The target is UPF0102 protein KKF03_03970 from Patescibacteria bacterium.

Target sequence: MNVPRESNLANSKKQKSPAPHMQVGMDGEAVALEYIRLLGYKLYAQNVRLGHNEIDIIAFDPENRILVFIEVKSLKKSFGDYSPLANFTHFKKKKLFRAVRKWVAKNEYEEGYRVDLICVVGGKVSEHFKAITFE

Starting minibinder sequence: ETRAELEEALAEDIRIAERLRARIERLERGGPPGMSPEERRRRIAQSRAHLAMVRQFIAMTRRELQ

Here is the predicted structure of the unmutated complex.
Amino acid sequence: MNVPRESNLANSKKQKSPAPHMQVGMDGEAVALEYIRLLGYKLYAQNVRLGHNEIDIIAFDPENRILVFIEVKSLKKSFGDYSPLANFTHFKKKKLFRAVRKWVAKNEYEEGYRVDLICVVGGKVSEHFKAITFE
Amino acid sequence: ETRAELEEALAEDIRIAERLRARIERLERGGPPGMSPEERRRRIAQSRAHLAMVRQFIAMTRRELQ
């Protein structure tokens, strides 16, 4: 039983469990992590900081053999006309895409990759937008 | 970021995009001898995903240079 634990695979950012004092809400990033694990993605890193920019999750999709840079957006409840993609502002996209560009350059990564948005509502993944674009 | 740094990043990304297009074209023509059809399809998909991202970076840098 020498396989690394799931928590050890996210070693770029080791965190304690959230304090139990307010367990009414769900940690959106934790929900997204479980979701991608069930999809069969392999977690590569969490909460990667690159200067003033941050990437929430970096995971590997083994079926397509590409890296997936994931932004997580969480809400307590869904609003009828709310569009998560429309609320992902140009400014926020720019910061995310700059972080991805920096990561790819720093790590000299030369294979395929994409950027995804995972929306968490009420402790569950409500939508997974694959391969979002800057424009 | 200075204008010179943005122009350098743009030129580099354009060169990367050109290499990726050429790779895709070679793979679409059949790829190297001995590559299985499944491996060839996978490499095309990976290269297309990479090219799509590089094109997003090019667009982003061009807007910053305006």
């Amino acid at each position: 039983m020498n396989v690394p634990r799931e928590s050890n695979l996210a070693n770029s950012k080791k965190q304690k469990s959230p304090a139990p004092h307010m367990q009414v809400g769900m940690d959106g990033e934790a929900v997204a992590l479980e979701y991608i694990r069930l999809l069969g993605y392999k977690l590569y890193a969490q909460n990667v900081r690159l200067g003033h920019n941050e990437i929430d999750i970096i995971a590997f999709d083994p079926e397509n053999r590409i890296l997936v840079f994931i932004e997580v957006k969480s809400l307590k409840k869904s609003f009828g006309d709310y569009s998560p993609l429309a609320n992902f502002t140009h400014f926020k996209k720019k910061k995310l895409f700059r972080a991805v560009r920096k990561w790819v350059a720093k790590n000299e990564y030369e294979e395929g990759y994409r950027v995804d948005l995972i929306c968490v509502v009420g402790g569950k993944v409500s939508e997974h937008f694959k391969a979002i674009t800057f424009e | 970021e200075t204008r010179a740094e943005l122009e350098e990043a743009l030129a580099e990304d354009i060169r990367i995009a050109e290499r990726l297009r050429a790779r895709i074209e070679r793979l679409e023509r059949g790829g190297p001898p001995g590559m299985s059809p499944e491996e060839r399809r996978r490499r095309i998909a990976q290269s297309r995903a990479h090219l799509a991202m590089v094109r997003q970076f090019i667009a982003m840098t061009r807007r910053e240079l305006q």

Every structure and outcome here is a computed prediction, not the result of an assay.

The first mutant carries M60E. Binder Met60, on helix 2, packs against target Lys94, Phe97, Arg98 and Phe134. Following M60E, the complex shows severely impaired predicted binding, and the starting design remains the baseline. No reliable pose emerges. Despite the basic residues nearby, a carboxylate is probably costly to bury against two aromatic rings.

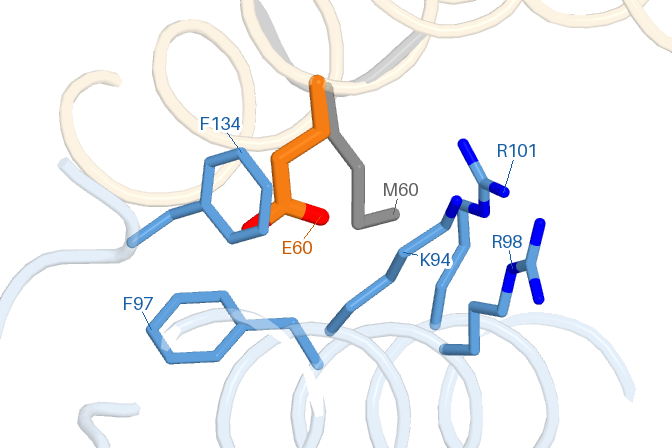
M60E superposed on the baseline pose near target Lys94, Phe97, Arg98 and Phe134, with the old side chain gray, the new one orange and target residues blue. The close-ups each come from a single predicted structure, whose polar contacts are dashed; a bond that most other predictions lack is treated as absent in the text.

M53F replaces a binder methionine lying against target Phe97, Tyr113, Arg114 and Val115. The predicted call is much worse, and Met53 stays. The mutant cannot be placed with confidence; a rigid ring may not fit where flexible methionine does.

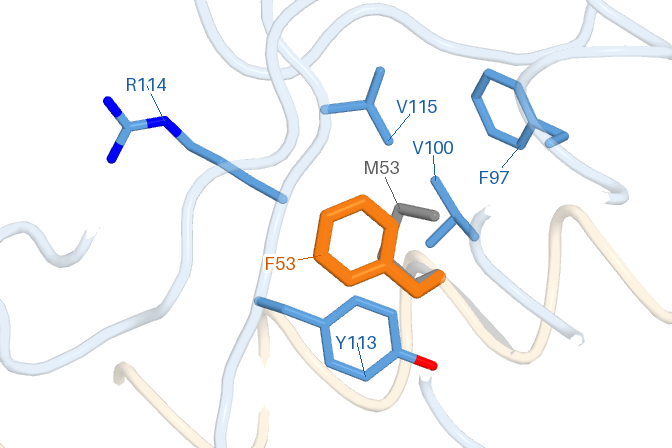
M53F superposed on the baseline pose, with target Phe97, Tyr113, Arg114 and Val115.

M60Q puts a neutral amide in place of the methionine touching target Lys94, Phe97, Arg98 and Phe134. Owing to M60Q, the modelled complex weakens greatly, and Met60 stays. The pose is again uncertain. Since glutamine fails as glutamate does, the site seems to need hydrophobic surface as well as a side chain of suitable length.

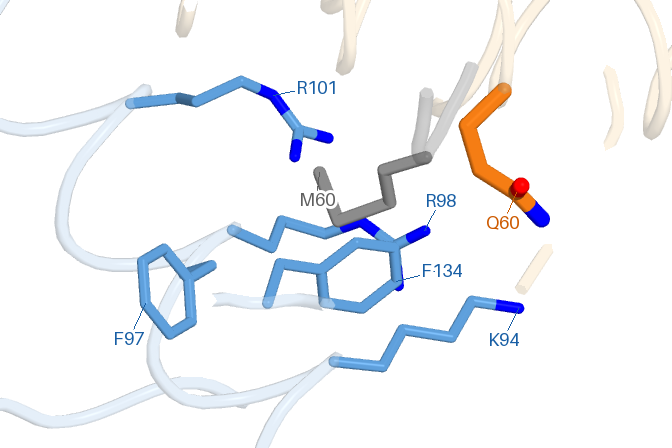
M60Q among target Lys94, Phe97, Arg98, Arg101 and Phe134.

E64D shortens binder Glu64, which rests against target Lys94 and forms a salt bridge with target Arg98. The predicted effect on binding is strongly favorable, and the mutant becomes the baseline. Asp64 forms salt bridges with both residues, suggesting that its carboxylate is better placed between them. Target Arg101 also trades a hydrogen bond with binder Thr61 for one with the backbone of binder Ala9.

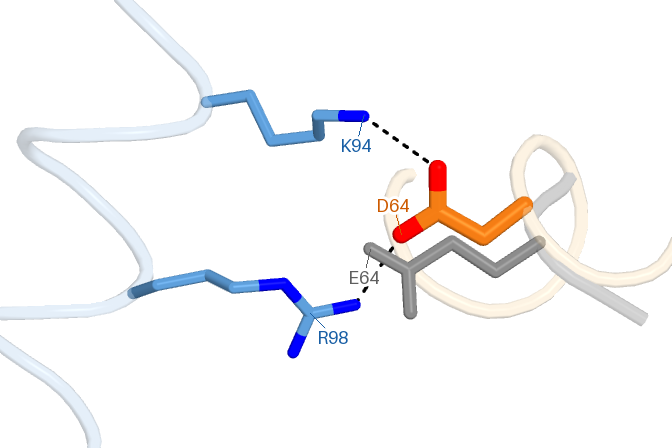
E64D beside target Lys94 and Arg98.

R63E reverses the charge of binder Arg63, which in the baseline hydrogen-bonds to target His90 and contacts target Phe134. After R63E, the binder is expected to gain affinity, and the substitution is carried forward. The glutamate keeps both interactions, packs against His90 and adds a salt bridge to target Lys94, so an acid plausibly suits this basic patch better. Elsewhere, binder Ala59 meets target Glu135, binder Thr61 replaces Ala9 and Asp13 as a polar partner of target Arg101, and binder His50 loses its hydrogen bond to the target Glu111 backbone.

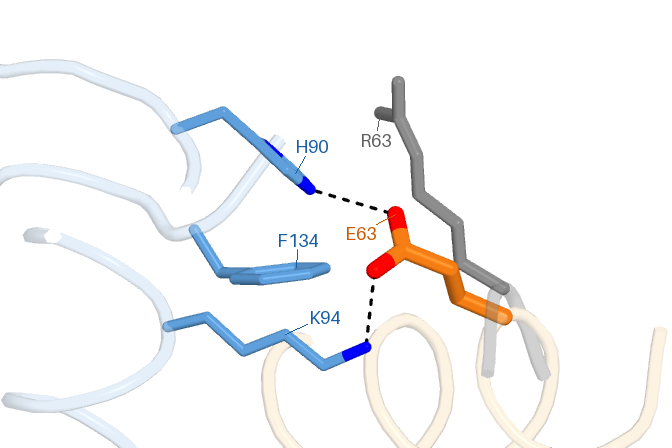
R63E with target His90, Lys94 and Phe134.

H50L removes a binder imidazole packed against target Glu110 and Tyr113. Following H50L, predicted binding is greatly impaired, and His50 is retained. No dependable pose results. Leucine lacks both the flat ring and the hydrogen-bonding capacity of histidine, either of which may matter at this partly polar site.

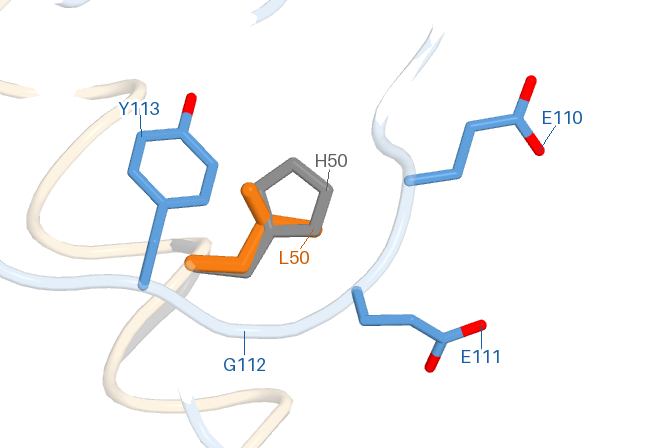
H50L superposed on the baseline pose, with target Glu110, Glu111, Gly112 and Tyr113.

R42K alters binder Arg42, which lies against target Arg65. The predicted call is no appreciable difference, and the baseline stands. Lys42 touches the same arginine, bringing like charges close together. Exchanging one long cation for another probably changes little here.

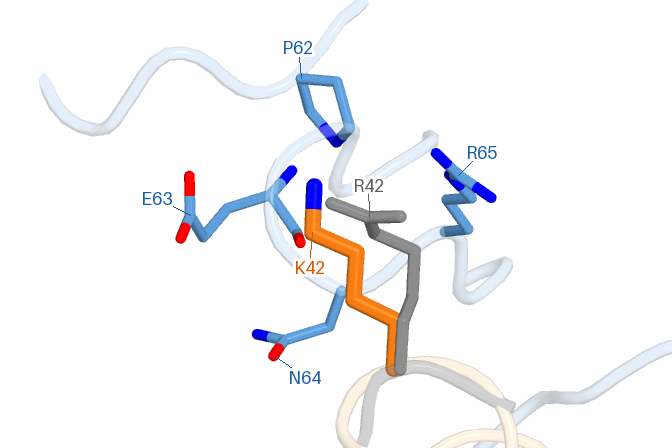
R42K near target Pro62, Glu63, Asn64 and Arg65.

The next mutant combines Q46E, A59G and D64H. Binder Gln46 contacts target Arg65 and hydrogen-bonds to its backbone, Ala59 touches target Phe134 and Glu135, and Asp64 pairs with target Lys94 and Arg98. Owing to these substitutions, the modelled complex weakens sharply, and none is kept. There is no trustworthy pose. Loss of an amide donor, a helix loosened by glycine and removal of the bridging acid are all possible causes that cannot be separated here.

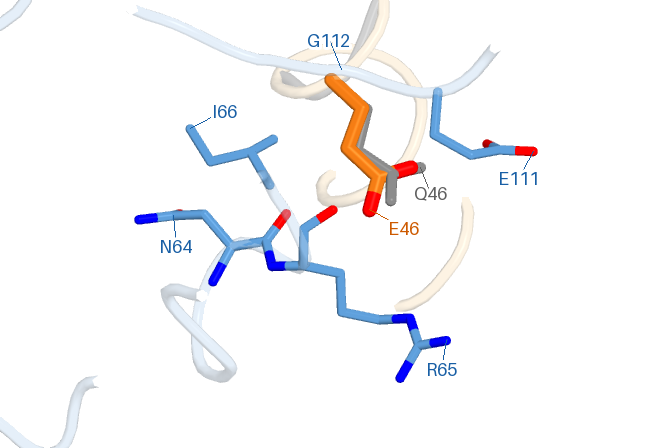
Q46E superposed on the baseline pose, with target Asn64, Arg65, Ile66 and Glu111.

A9L, A45V and Q56N are introduced together. Binder Ala9, on helix 1, and Ala45, on helix 2, have no persistent target contacts, whereas Gln56 packs against target Phe97, Thr133 and Phe134 and hydrogen-bonds to the backbone of Phe134 and Glu135. After these substitutions, the binder is expected to gain affinity, and all three enter the baseline. Leu9 grazes target Arg101, Val45 meets target Asn64, and Asn56 keeps the glutamine's contacts except the Glu135 bond. Added nonpolar packing may help, but no single substitution can be credited.

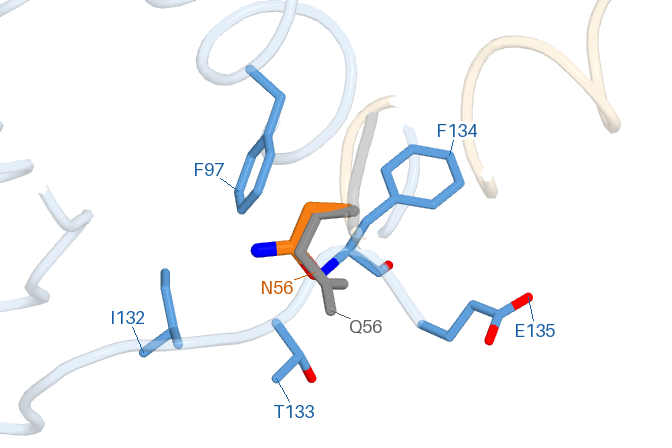
Q56N with target Phe97, Thr133, Phe134 and Glu135.

Another mutant combines F57L, T61V and D64E. Binder Phe57 lies against target Phe97, Val100, Arg101 and Tyr113, Thr61 hydrogen-bonds to target Arg101, and Asp64 bridges target Lys94 and Arg98. Following these substitutions, predicted binding is essentially unchanged, and the baseline stands. Leu57 contacts only Arg101, Val61 just reaches it, and Glu64 pairs only with Arg98. Binder His50 and Met53 lose contact with target Glu110 and Arg114, respectively. New contacts from binder Gln46, His50 and Asn56 to target Ile66, Gly112 and Ile132 may compensate, but the contacts do not readily explain the tie. The advantage of aspartate at position 64 may depend on its neighbors.

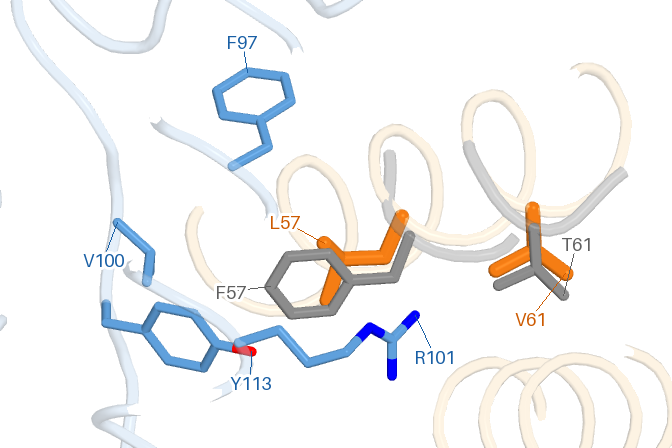
F57L and T61V with target Phe97, Val100, Arg101 and Tyr113.

L9D, Q46V and H50F come next. Binder Leu9 grazes target Arg101, Gln46 contacts target Arg65 and bonds to its backbone, and His50 packs against target Glu110 and Tyr113, with its bond to the Glu111 backbone present in this baseline. The predicted call is much worse, and all three are discarded. The binding mode is unresolved. Valine and phenylalanine side chains cannot make those hydrogen bonds, a plausible cause, although Asp9 may also contribute.

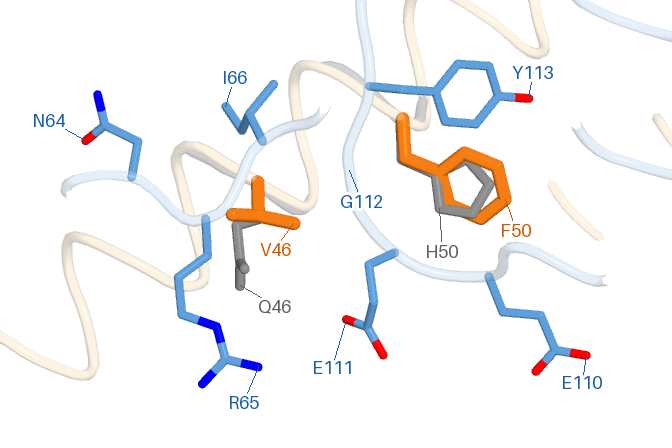
H50F and Q46V superposed on the baseline pose, with target Arg65, Glu110, Glu111 and Tyr113.

L9E, M60W and E63R change the binder leucine near target Arg101, the methionine against target Lys94, Phe97, Arg98 and Phe134, and the glutamate engaging target His90, Lys94 and Phe134. Owing to this combination, the modelled complex weakens greatly, and the baseline is kept. No convincing pose is found. Tryptophan may be too bulky, and arginine undoes an earlier favorable charge reversal, but the three effects are not isolated.

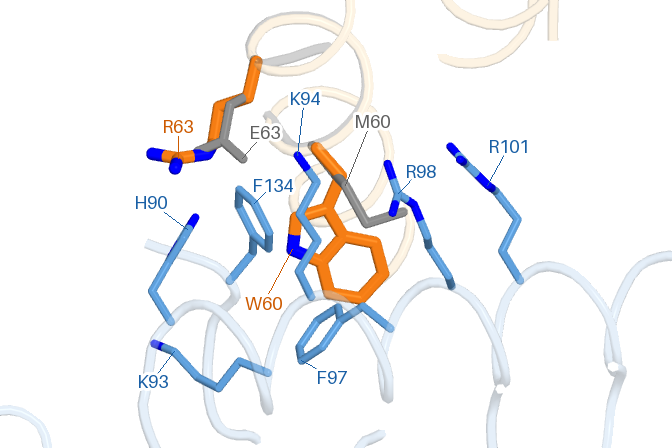
M60W and E63R superposed on the baseline pose, with target His90, Lys94, Phe97, Arg98 and Phe134.

L9F enlarges the binder leucine that lightly touches target Arg101. The predicted effect on binding is about neutral, and Leu9 stays. Phe9 makes no consistent target contact, suggesting that direct contact from this position contributes little.

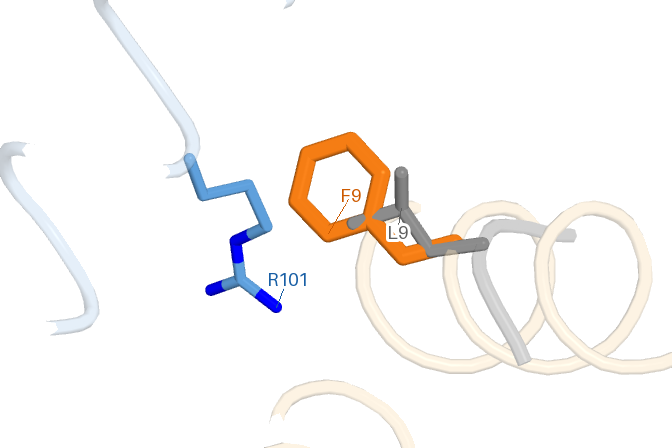
L9F and target Arg101.

D64N neutralizes the binder aspartate paired with target Lys94 and Arg98. After D64N, the binder is expected to lose much of its affinity, and Asp64 is retained. The mutant has no well-defined pose. Because asparagine is nearly the same size as aspartate, the negative charge is probably what matters.

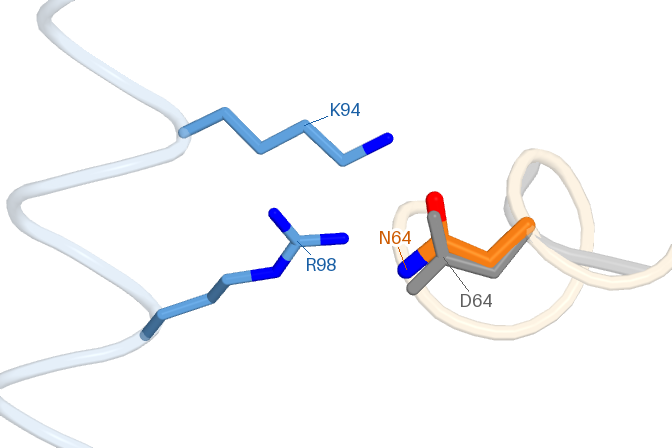
D64N superposed on the baseline pose, with target Lys94 and Arg98.

F57K replaces the binder ring seated against target Phe97, Val100, Arg101 and Tyr113. Following F57K, predicted binding is severely impaired, and Phe57 stays. Lys57 touches only Arg101. Binder His50 loses its packing with target Glu110 and Tyr113, and Met53 with target Val115, while binder Arg41 and Gln46 gain hydrogen bonds to the backbone of target Glu63 and Asn64. Leucine also touches only Arg101 yet is tolerated in combination, so the likelier problem is a positive charge beside an arginine and a hydrophobic patch.

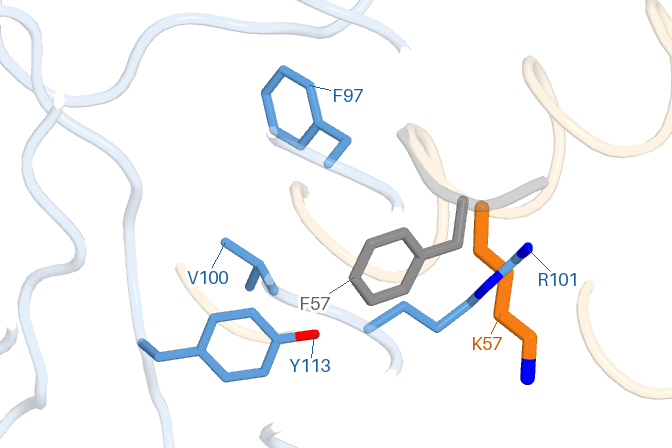
F57K with target Phe97, Val100, Arg101 and Tyr113.

L9N places a small amide where binder Leu9 brushes target Arg101. The predicted call is much worse, and Leu9 is kept. Asn9 packs against Arg101 and binder His50 reaches target Gly112, but binder Thr61 loses its Arg101 hydrogen bond and Ala59 its contact with target Phe134. These modest shifts do not explain so large a drop; asparagine may destabilize helix 1.

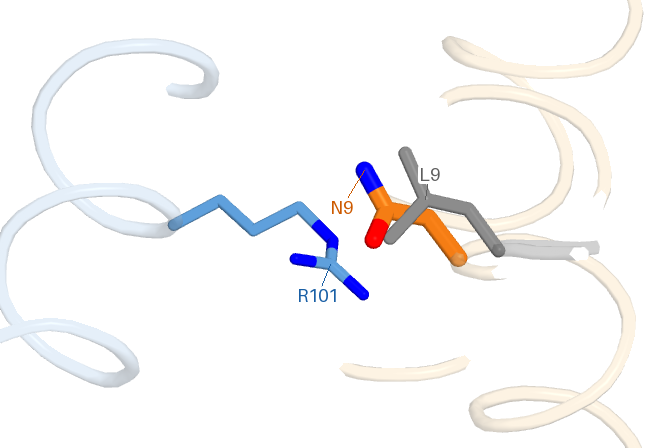
L9N and target Arg101.

R42Q, F57Y and E63K are made together. In this baseline, binder Arg42 bonds to the backbone of target Glu63 and touches target Asn64 and Arg65. Binder Phe57 contacts target Phe97, Val100, Arg101 and Tyr113, and binder Glu63 engages target His90, Lys94 and Phe134. Owing to these substitutions, the modelled complex weakens sharply, and none is adopted. Its pose is uncertain. Repulsion between the new lysine and target Lys94 would fit the earlier result at position 63, although the other substitutions may share responsibility.

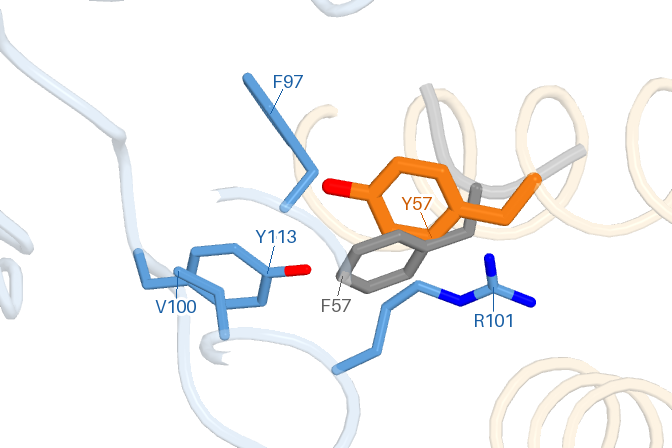
F57Y with target Phe97, Val100, Arg101 and Tyr113.

The best design overall carries A9L, A45V, Q56N, R63E and E64D. It has a confidently modelled interface and is predicted to bind far better than the starting design.

Final sequence: ETRAELEELLAEDIRIAERLRARIERLERGGPPGMSPEERRRRIVQSRAHLAMVRNFIAMTREDLQ

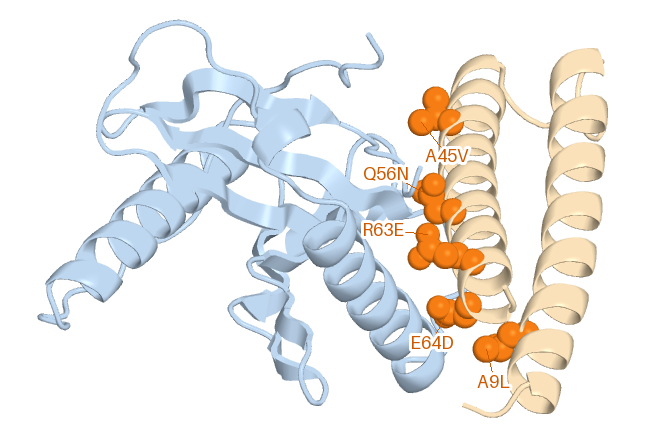
The final complex, with the target pale blue, the binder pale orange and side chains that differ from the start as orange spheres.

The predictions favor an interface carried by binder helix 2, with a hydrophobic center of Met53, Phe57 and Met60 around target Phe97. They disfavor phenylalanine at binder position 53, glutamate or glutamine at 60 and lysine at 57. The clearest gains come from the binder acids Glu63 and Asp64, which face target Lys94 and, for Asp64, Arg98; a cation at 63 or a neutral amide at 64 fares worse.

Around this center, the favored design uses binder Gln46, His50 and Asn56 to hydrogen-bond to the target backbone. Mutants with a nonpolar residue at 50 fare poorly, while positions 46 and 56 are varied only in combination. At the periphery, the predictions accept arginine or lysine at binder position 42 and leucine or phenylalanine at 9, but strongly disfavor asparagine at 9 despite that position's slight contact with the target.